How does a small protein hold on to a surface made mostly of greasy side chains, with only a few polar groups to set its register? That is the problem posed by this site on the thiol-disulfide oxidoreductase DCC from Neorhizobium galegae. Our binder is a 73-residue minibinder with two helices. Every structure and binding effect you will meet here is computed, and none has been measured.

Here is the target: MKLDFASDFLGCQGIVFFDGECRFCRWALKKLLSRDITRKLKVCNVRSDRGRALMESYGRRPESTFGYLTPKQMHFDVEAYDALLNGPAPIPGLGVMVAKMPRALSKLAYLAIANNRPFFSSLVPPKADVTIDANRYIADGM

And here is the starting binder: SVEERLRKIILFVEISASIAKSLLLLAKELAEEGPGEEAKETTTNAKYTIKFTAFMAKMFLEDLIKELKEENQ

The binder's first helix lies against the target's stretch from Phe119 to Pro126. Its second runs from the target's Pro102 and Leu105, past Met97, to Phe24, Trp27 and Lys31. Each new design is made from the best so far, which I call the working design.

We begin with two edits in the first helix, Lys8Arg and Glu29Lys. Lys8 rests against the target's Phe119, Ser122 and Leu123 and hydrogen-bonds to the serine, while Glu29 has no lasting contact. With both introduced, predicted affinity rises sharply. Arg8 touches only Ser122, and Lys29 stays off the target. The binder's Phe12 gains target Leu123, and its Phe60 loses target Phe120. These contacts do not explain the gain, and we cannot credit either edit alone. Both carry forward.

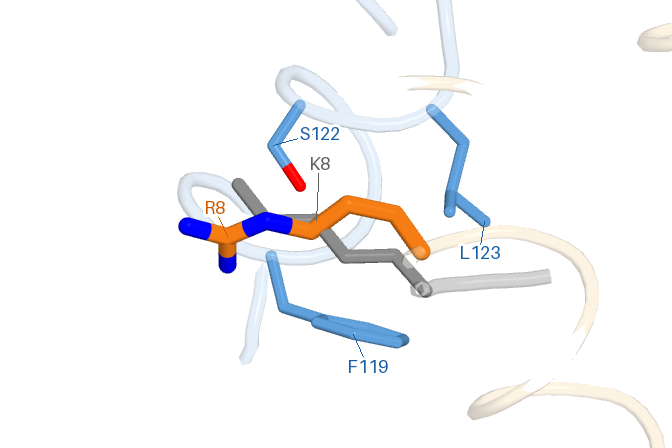
Lys8Arg, with the old side chain gray, the new one orange, and target residues Phe119, Ser122 and Leu123 blue. Each close-up shows one of several predicted models, with close polar atoms joined by dashes; the discussion ignores those that don't recur across predictions.

Next is Glu37Lys, at a second-helix position with no steady partner on the target. The prediction flags it as probably neutral for affinity. The lysine finds no partner either, which may be why reversing the charge matters so little. We keep Glu37.

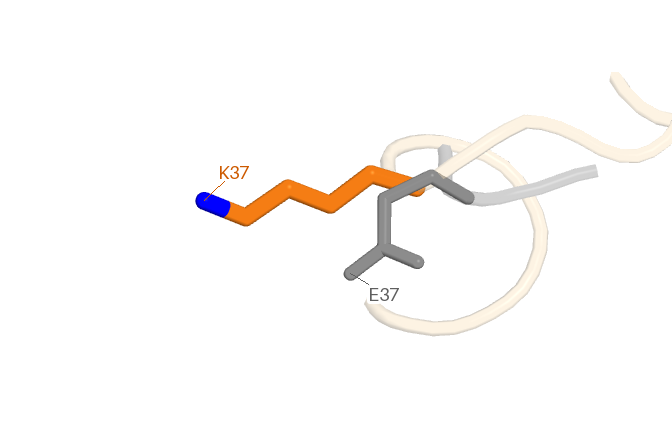
Glu37Lys, with no target residue near enough to draw.

Phe52Gln replaces a second-helix ring that sits against the target's Met97, Met101 and Ile113. This edit is expected to weaken the complex greatly. The binder can no longer be placed reliably, so we have no new contacts to read. Presumably a polar amide fills this greasy patch poorly and gives up water for little return. Phe52 stays.

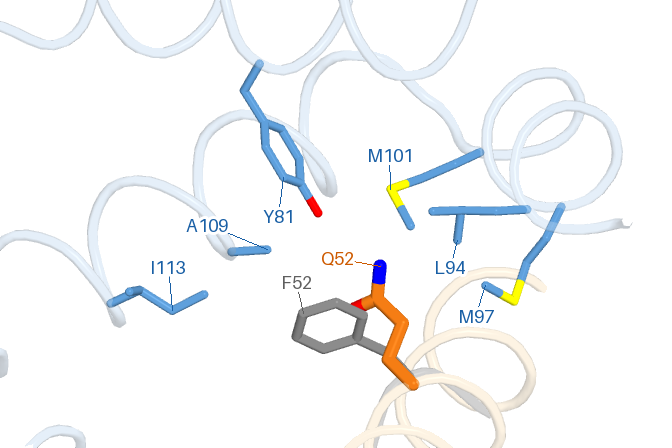
Phe52Gln among target residues including Met97, Met101 and Ile113.

One turn back, Thr49Val changes a residue that only grazes the target's Leu105. Our model suggests that it enhances recognition of the target. Valine settles against Leu105, as does the binder's Asn45, and the binder's Lys51 reaches target Met97, although its Arg8 loosens from target Ser122. Swapping a hydroxyl for a methyl preserves the branched shape and probably gives the leucine a better nonpolar partner. This becomes the working design.

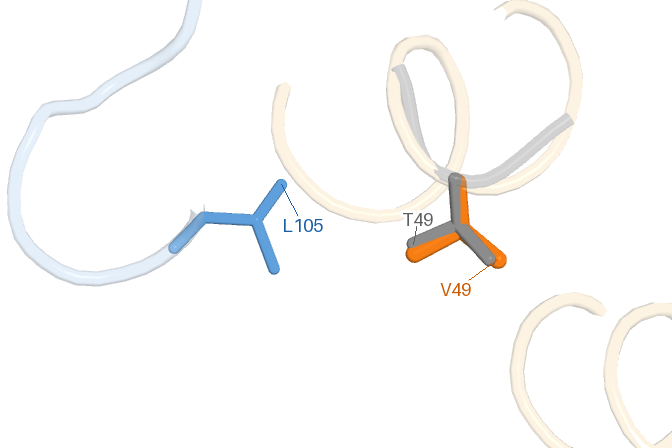
Thr49Val beside the target's Leu105.

Val49Ile then adds one carbon to the side chain touching target Leu105. The predicted interface is about as good as that of the working design. Isoleucine meets the same leucine and nothing new, so valine apparently supplies the useful surface already. We keep it.

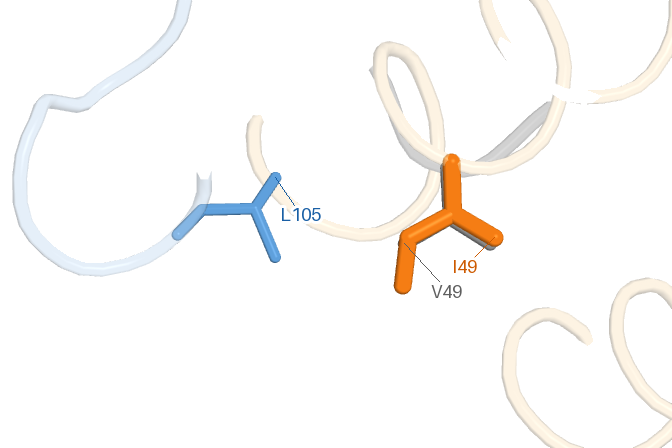
Val49Ile beside the target's Leu105.

On the first helix, Phe12His alters a ring nestled against the target's Phe119, Phe120 and Leu123. With histidine in place, computed affinity falls steeply, and no dependable bound arrangement emerges. The smaller, more polar ring is likely a poor match for these hydrophobic neighbors. Phe12 remains.

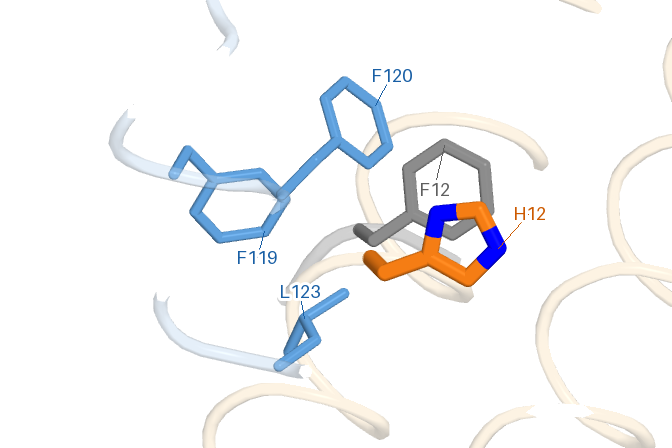
Phe12His with the target's Phe119, Phe120 and Leu123.

Now consider Asp63Gln, on the second helix. The aspartate hydrogen-bonds to the target's Trp27, forms a salt bridge with its Lys31 and touches its Pro125. The flag here is for a large predicted loss of affinity, and the binder's placement becomes uncertain. Glutamine can still accept a hydrogen bond, but it is longer and uncharged, so the lost salt bridge or the altered reach may be responsible. We retain Asp63.

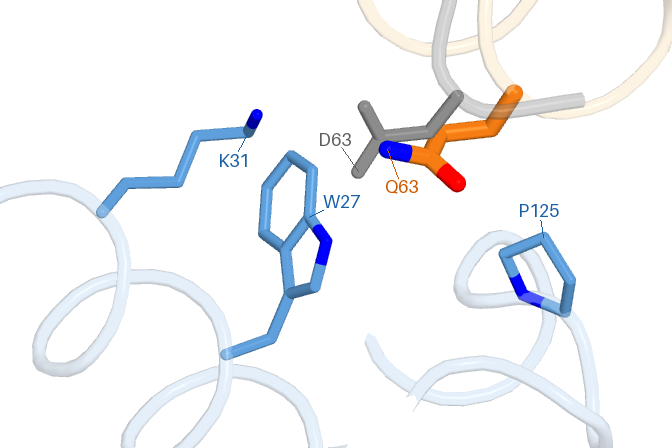
Asp63Gln with the target's Trp27, Lys31 and Pro125.

Arg8Thr shortens a residue that, in the working design, merely brushes the target's Phe119, Ser122 and Leu123. It is expected to weaken the complex severely. Yet threonine does pack against Phe119 and Leu123, so contacts alone do not explain the result. Losing the positive charge, or putting a beta-branched residue in a helix, may contribute. Arg8 stays.

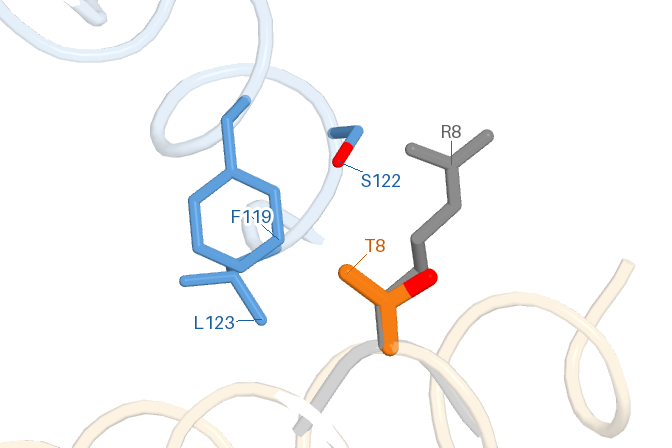
Arg8Thr with the target's Phe119, Ser122 and Leu123.

Phe55Met replaces a second-helix ring lying across the target's Ile91, Leu94 and Met97. Our model suggests that this strongly hinders recognition. Methionine keeps Leu94 and Met97 but trades Ile91 for Gly93. Farther along, the binder's Thr44 and Val49 lose target Pro102 and Leu105, respectively. A flexible chain may seat the helix less well than a broad, rigid ring, even though both are hydrophobic. The edit is dropped.

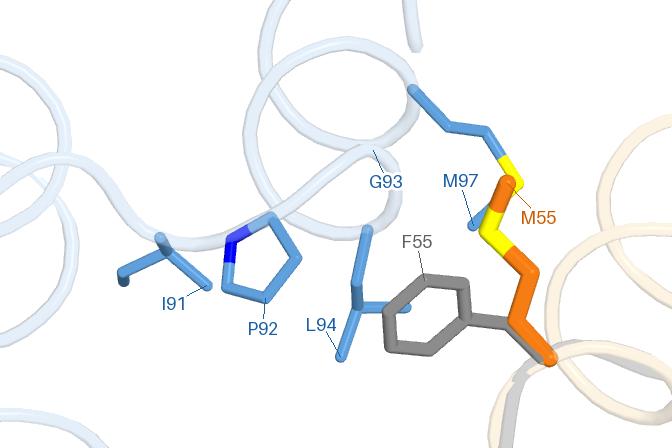
Phe55Met with target residues including Ile91, Gly93, Leu94 and Met97.

A turn away, Lys51Leu changes a residue that leans on the target's Met97. The modelled interface comes out better than that of the working design. Leucine touches the same methionine, plausibly offering nonpolar surface without bringing a charge to the patch. The first helix also adjusts: binder Arg5 moves its hydrogen bond from the backbone of target Ser122 to that of Leu123, and binder Arg8 regains Ser122. We carry Leu51 forward.

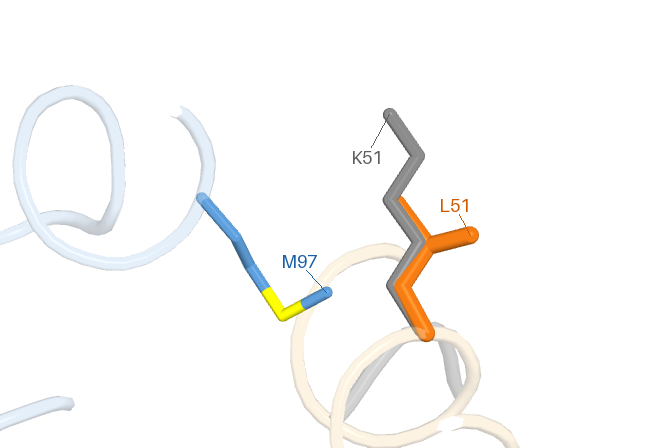
Lys51Leu beside the target's Met97.

Lys69Glu reverses a charge near the end of the second helix, where the lysine has no stable contact with the target. With this edit introduced, predicted affinity holds steady. Glutamate likewise stays unengaged, and the working design stands.

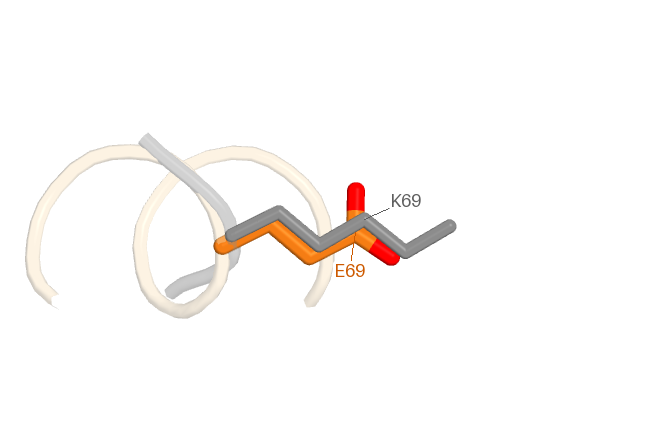
Lys69Glu, with no target residue within drawing range.

The next design pairs Phe55Ile with Phe60Trp. Phe55 covers the target's Ile91, Leu94 and Met97, while Phe60 meets its Phe24, Trp27, Leu123 and Val124. The pair is flagged for a predicted loss of affinity. Isoleucine gives up Ile91, and tryptophan gains target Phe120 but loses Phe24 and Val124. Either a smaller side chain at 55 or a bulkier one at 60 could spoil the fit, and we cannot separate the two. Neither is kept.

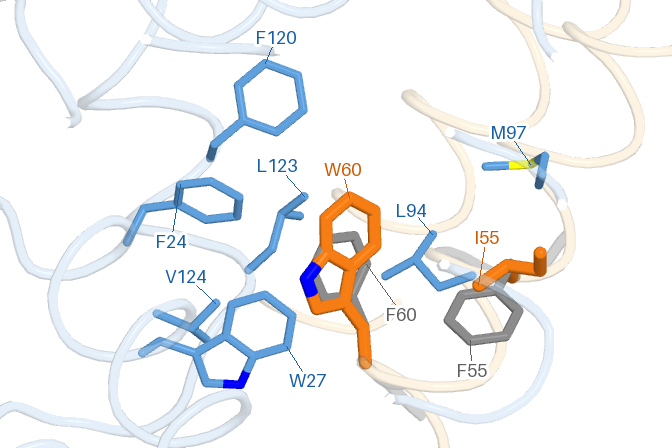
Phe55Ile and Phe60Trp with target residues including Phe24, Trp27, Leu94, Met97 and Leu123.

Lys58Arg changes a second-helix residue that holds no steady contact with the target. It is expected to leave the complex essentially unchanged. Arginine preserves the charge and finds no partner, so we stay with lysine.

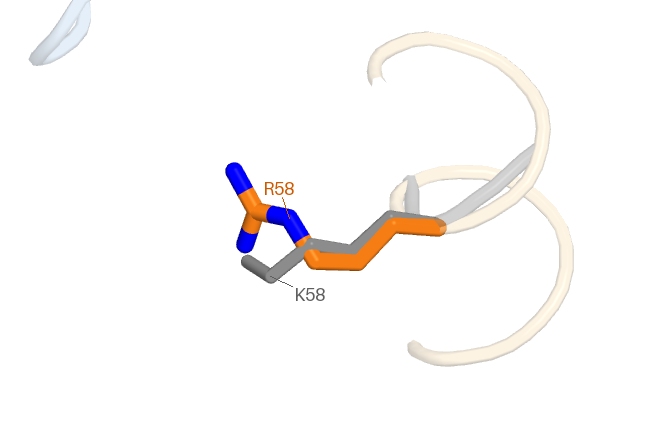
Lys58Arg, with no target residue close enough to show.

Pro35Lys edits the loop between the helices, where proline does not engage the target. Our model suggests little effect on recognition. Lysine does not engage it either, and the loop seems to tolerate the extra flexibility. Pro35 stays.

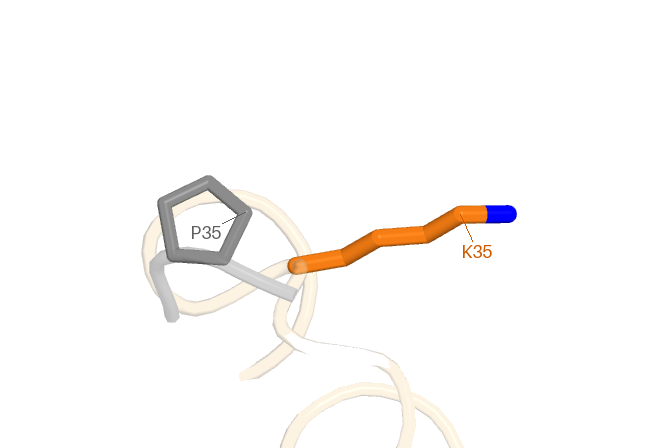
Pro35Lys, with the old binder laid onto the new pose and no target residue near enough to draw.

Glu67Asp shortens a second-helix acid that touches the target's Pro125 and lies near its negatively charged Asp129. The predicted interface is roughly level with that of the working design. Aspartate loses the proline but remains near Asp129, so any repulsion probably persists, and the proline contact appears to count for little. We keep Glu67.

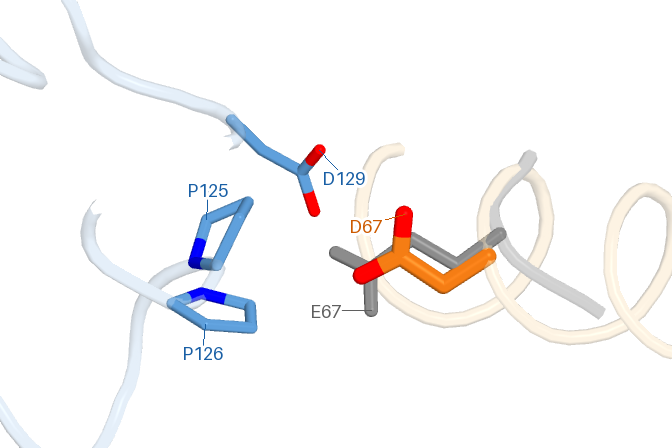
Glu67Asp with the target's Pro125, Pro126 and Asp129.

Early in the first helix we have Arg5Lys. The arginine hydrogen-bonds to the backbone of target Leu123 and lies along Leu123, Val124 and Pro125. With lysine introduced, modelled affinity drops a long way. Lysine bonds instead to the backbone of target Ser122 and touches Ser122 and Pro126. Among other shifts, the binder's Met56 and Phe60 lose target Trp27 and Val124, respectively. Since the charge is unchanged, arginine's reach and flat guanidinium group are probably what matter. Arg5 remains.

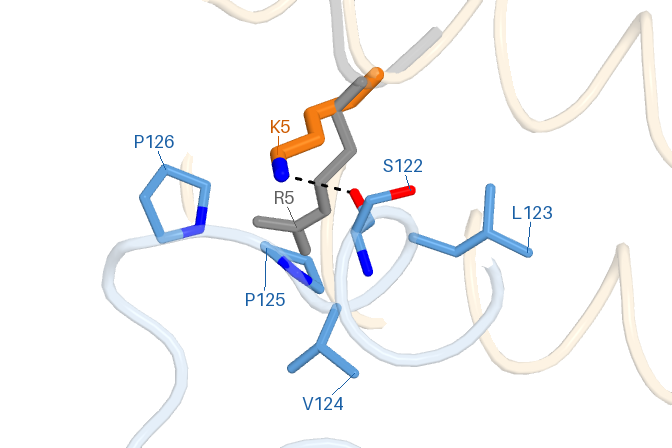
Arg5Lys along the target's stretch from Ser122 to Pro126.

Another design combines Phe12Tyr and Asn45Tyr. Phe12 contacts the target's Phe119, Phe120 and Leu123, and Asn45 its Leu105. Together they are expected to leave the complex about as strong as before. Tyr12 keeps the same partners, while Tyr45 touches target Pro102 as well as Leu105. A six-membered ring at 12 seems to preserve the packing, though the edits could be offsetting each other. Neither is adopted.

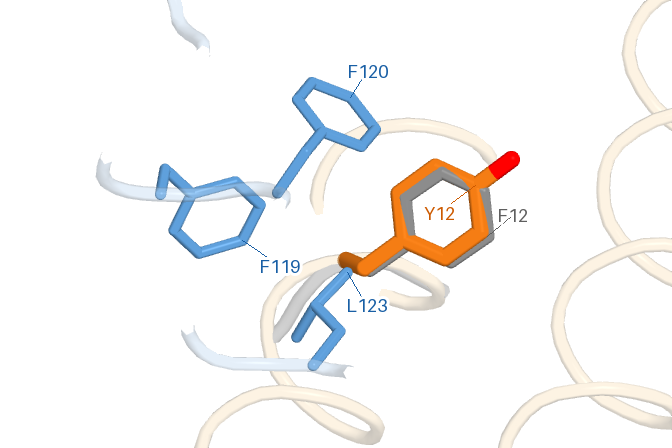
Phe12Tyr with the target's Phe119, Phe120 and Leu123.

Arg8Asp reverses the charge of a residue that now touches and hydrogen-bonds to the target's Ser122. This is expected to weaken the complex greatly, and no trustworthy placement of the binder results. Aspartate, like threonine, is short, lacks a positive charge and favors helices less than arginine, and any of these could matter. We keep Arg8.

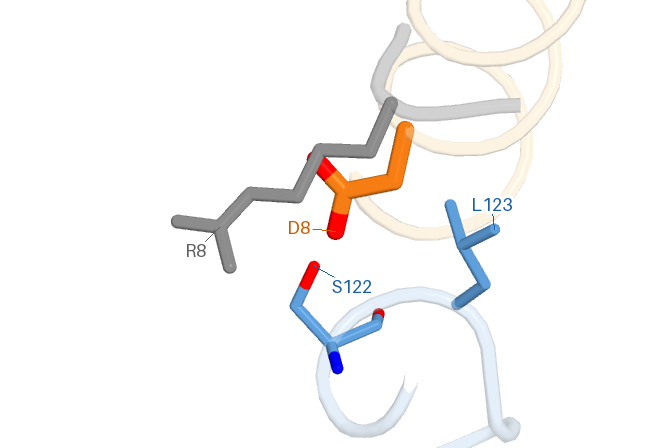
Arg8Asp with the target's Ser122 and Leu123.

The best design overall therefore carries Lys8Arg, Glu29Lys, Thr49Val and Lys51Leu. It is predicted to bind far better than the starting binder, and its interface is modelled with confidence.

Here is its sequence: SVEERLRRIILFVEISASIAKSLLLLAKKLAEEGPGEEAKETTTNAKYVILFTAFMAKMFLEDLIKELKEENQ

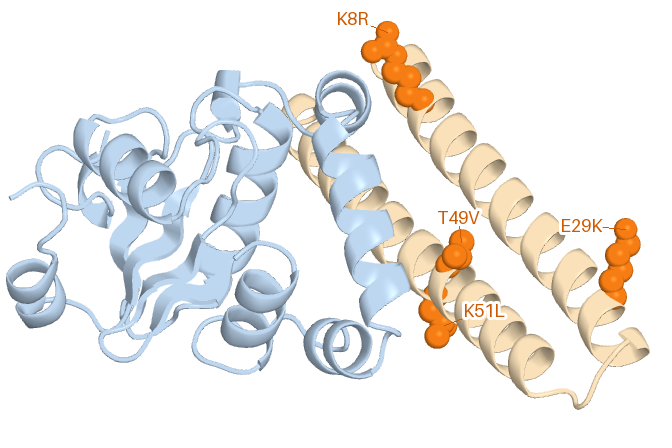
The whole final complex, with the target pale blue, the binder pale orange, and side chains that differ from the start as orange spheres.

So what does this target want? The predictions favor broad, nonpolar rings at the heart of the interface: binder Phe12 against target Phe119, Phe120 and Leu123, binder Phe52 against target Met97, Met101 and Ile113, and binder Phe55 against target Ile91, Leu94 and Met97. Binder Phe60 also sits centrally, by target Phe24 and Trp27, though it is never edited alone. Beside these rings, they favor aliphatic residues, with valine or isoleucine at binder position 49 and leucine at 51.

They also favor particular polar groups: binder Asp63 facing target Trp27 and Lys31, and arginines at binder positions 5 and 8 by target Ser122 and Leu123. They argue against glutamine at 52 or 63, histidine at 12, methionine at 55, lysine at 5, and threonine or aspartate at 8. Single edits away from the interface make little predicted difference, whereas within it, even a swap that preserves charge or greasiness can be costly when the shape changes.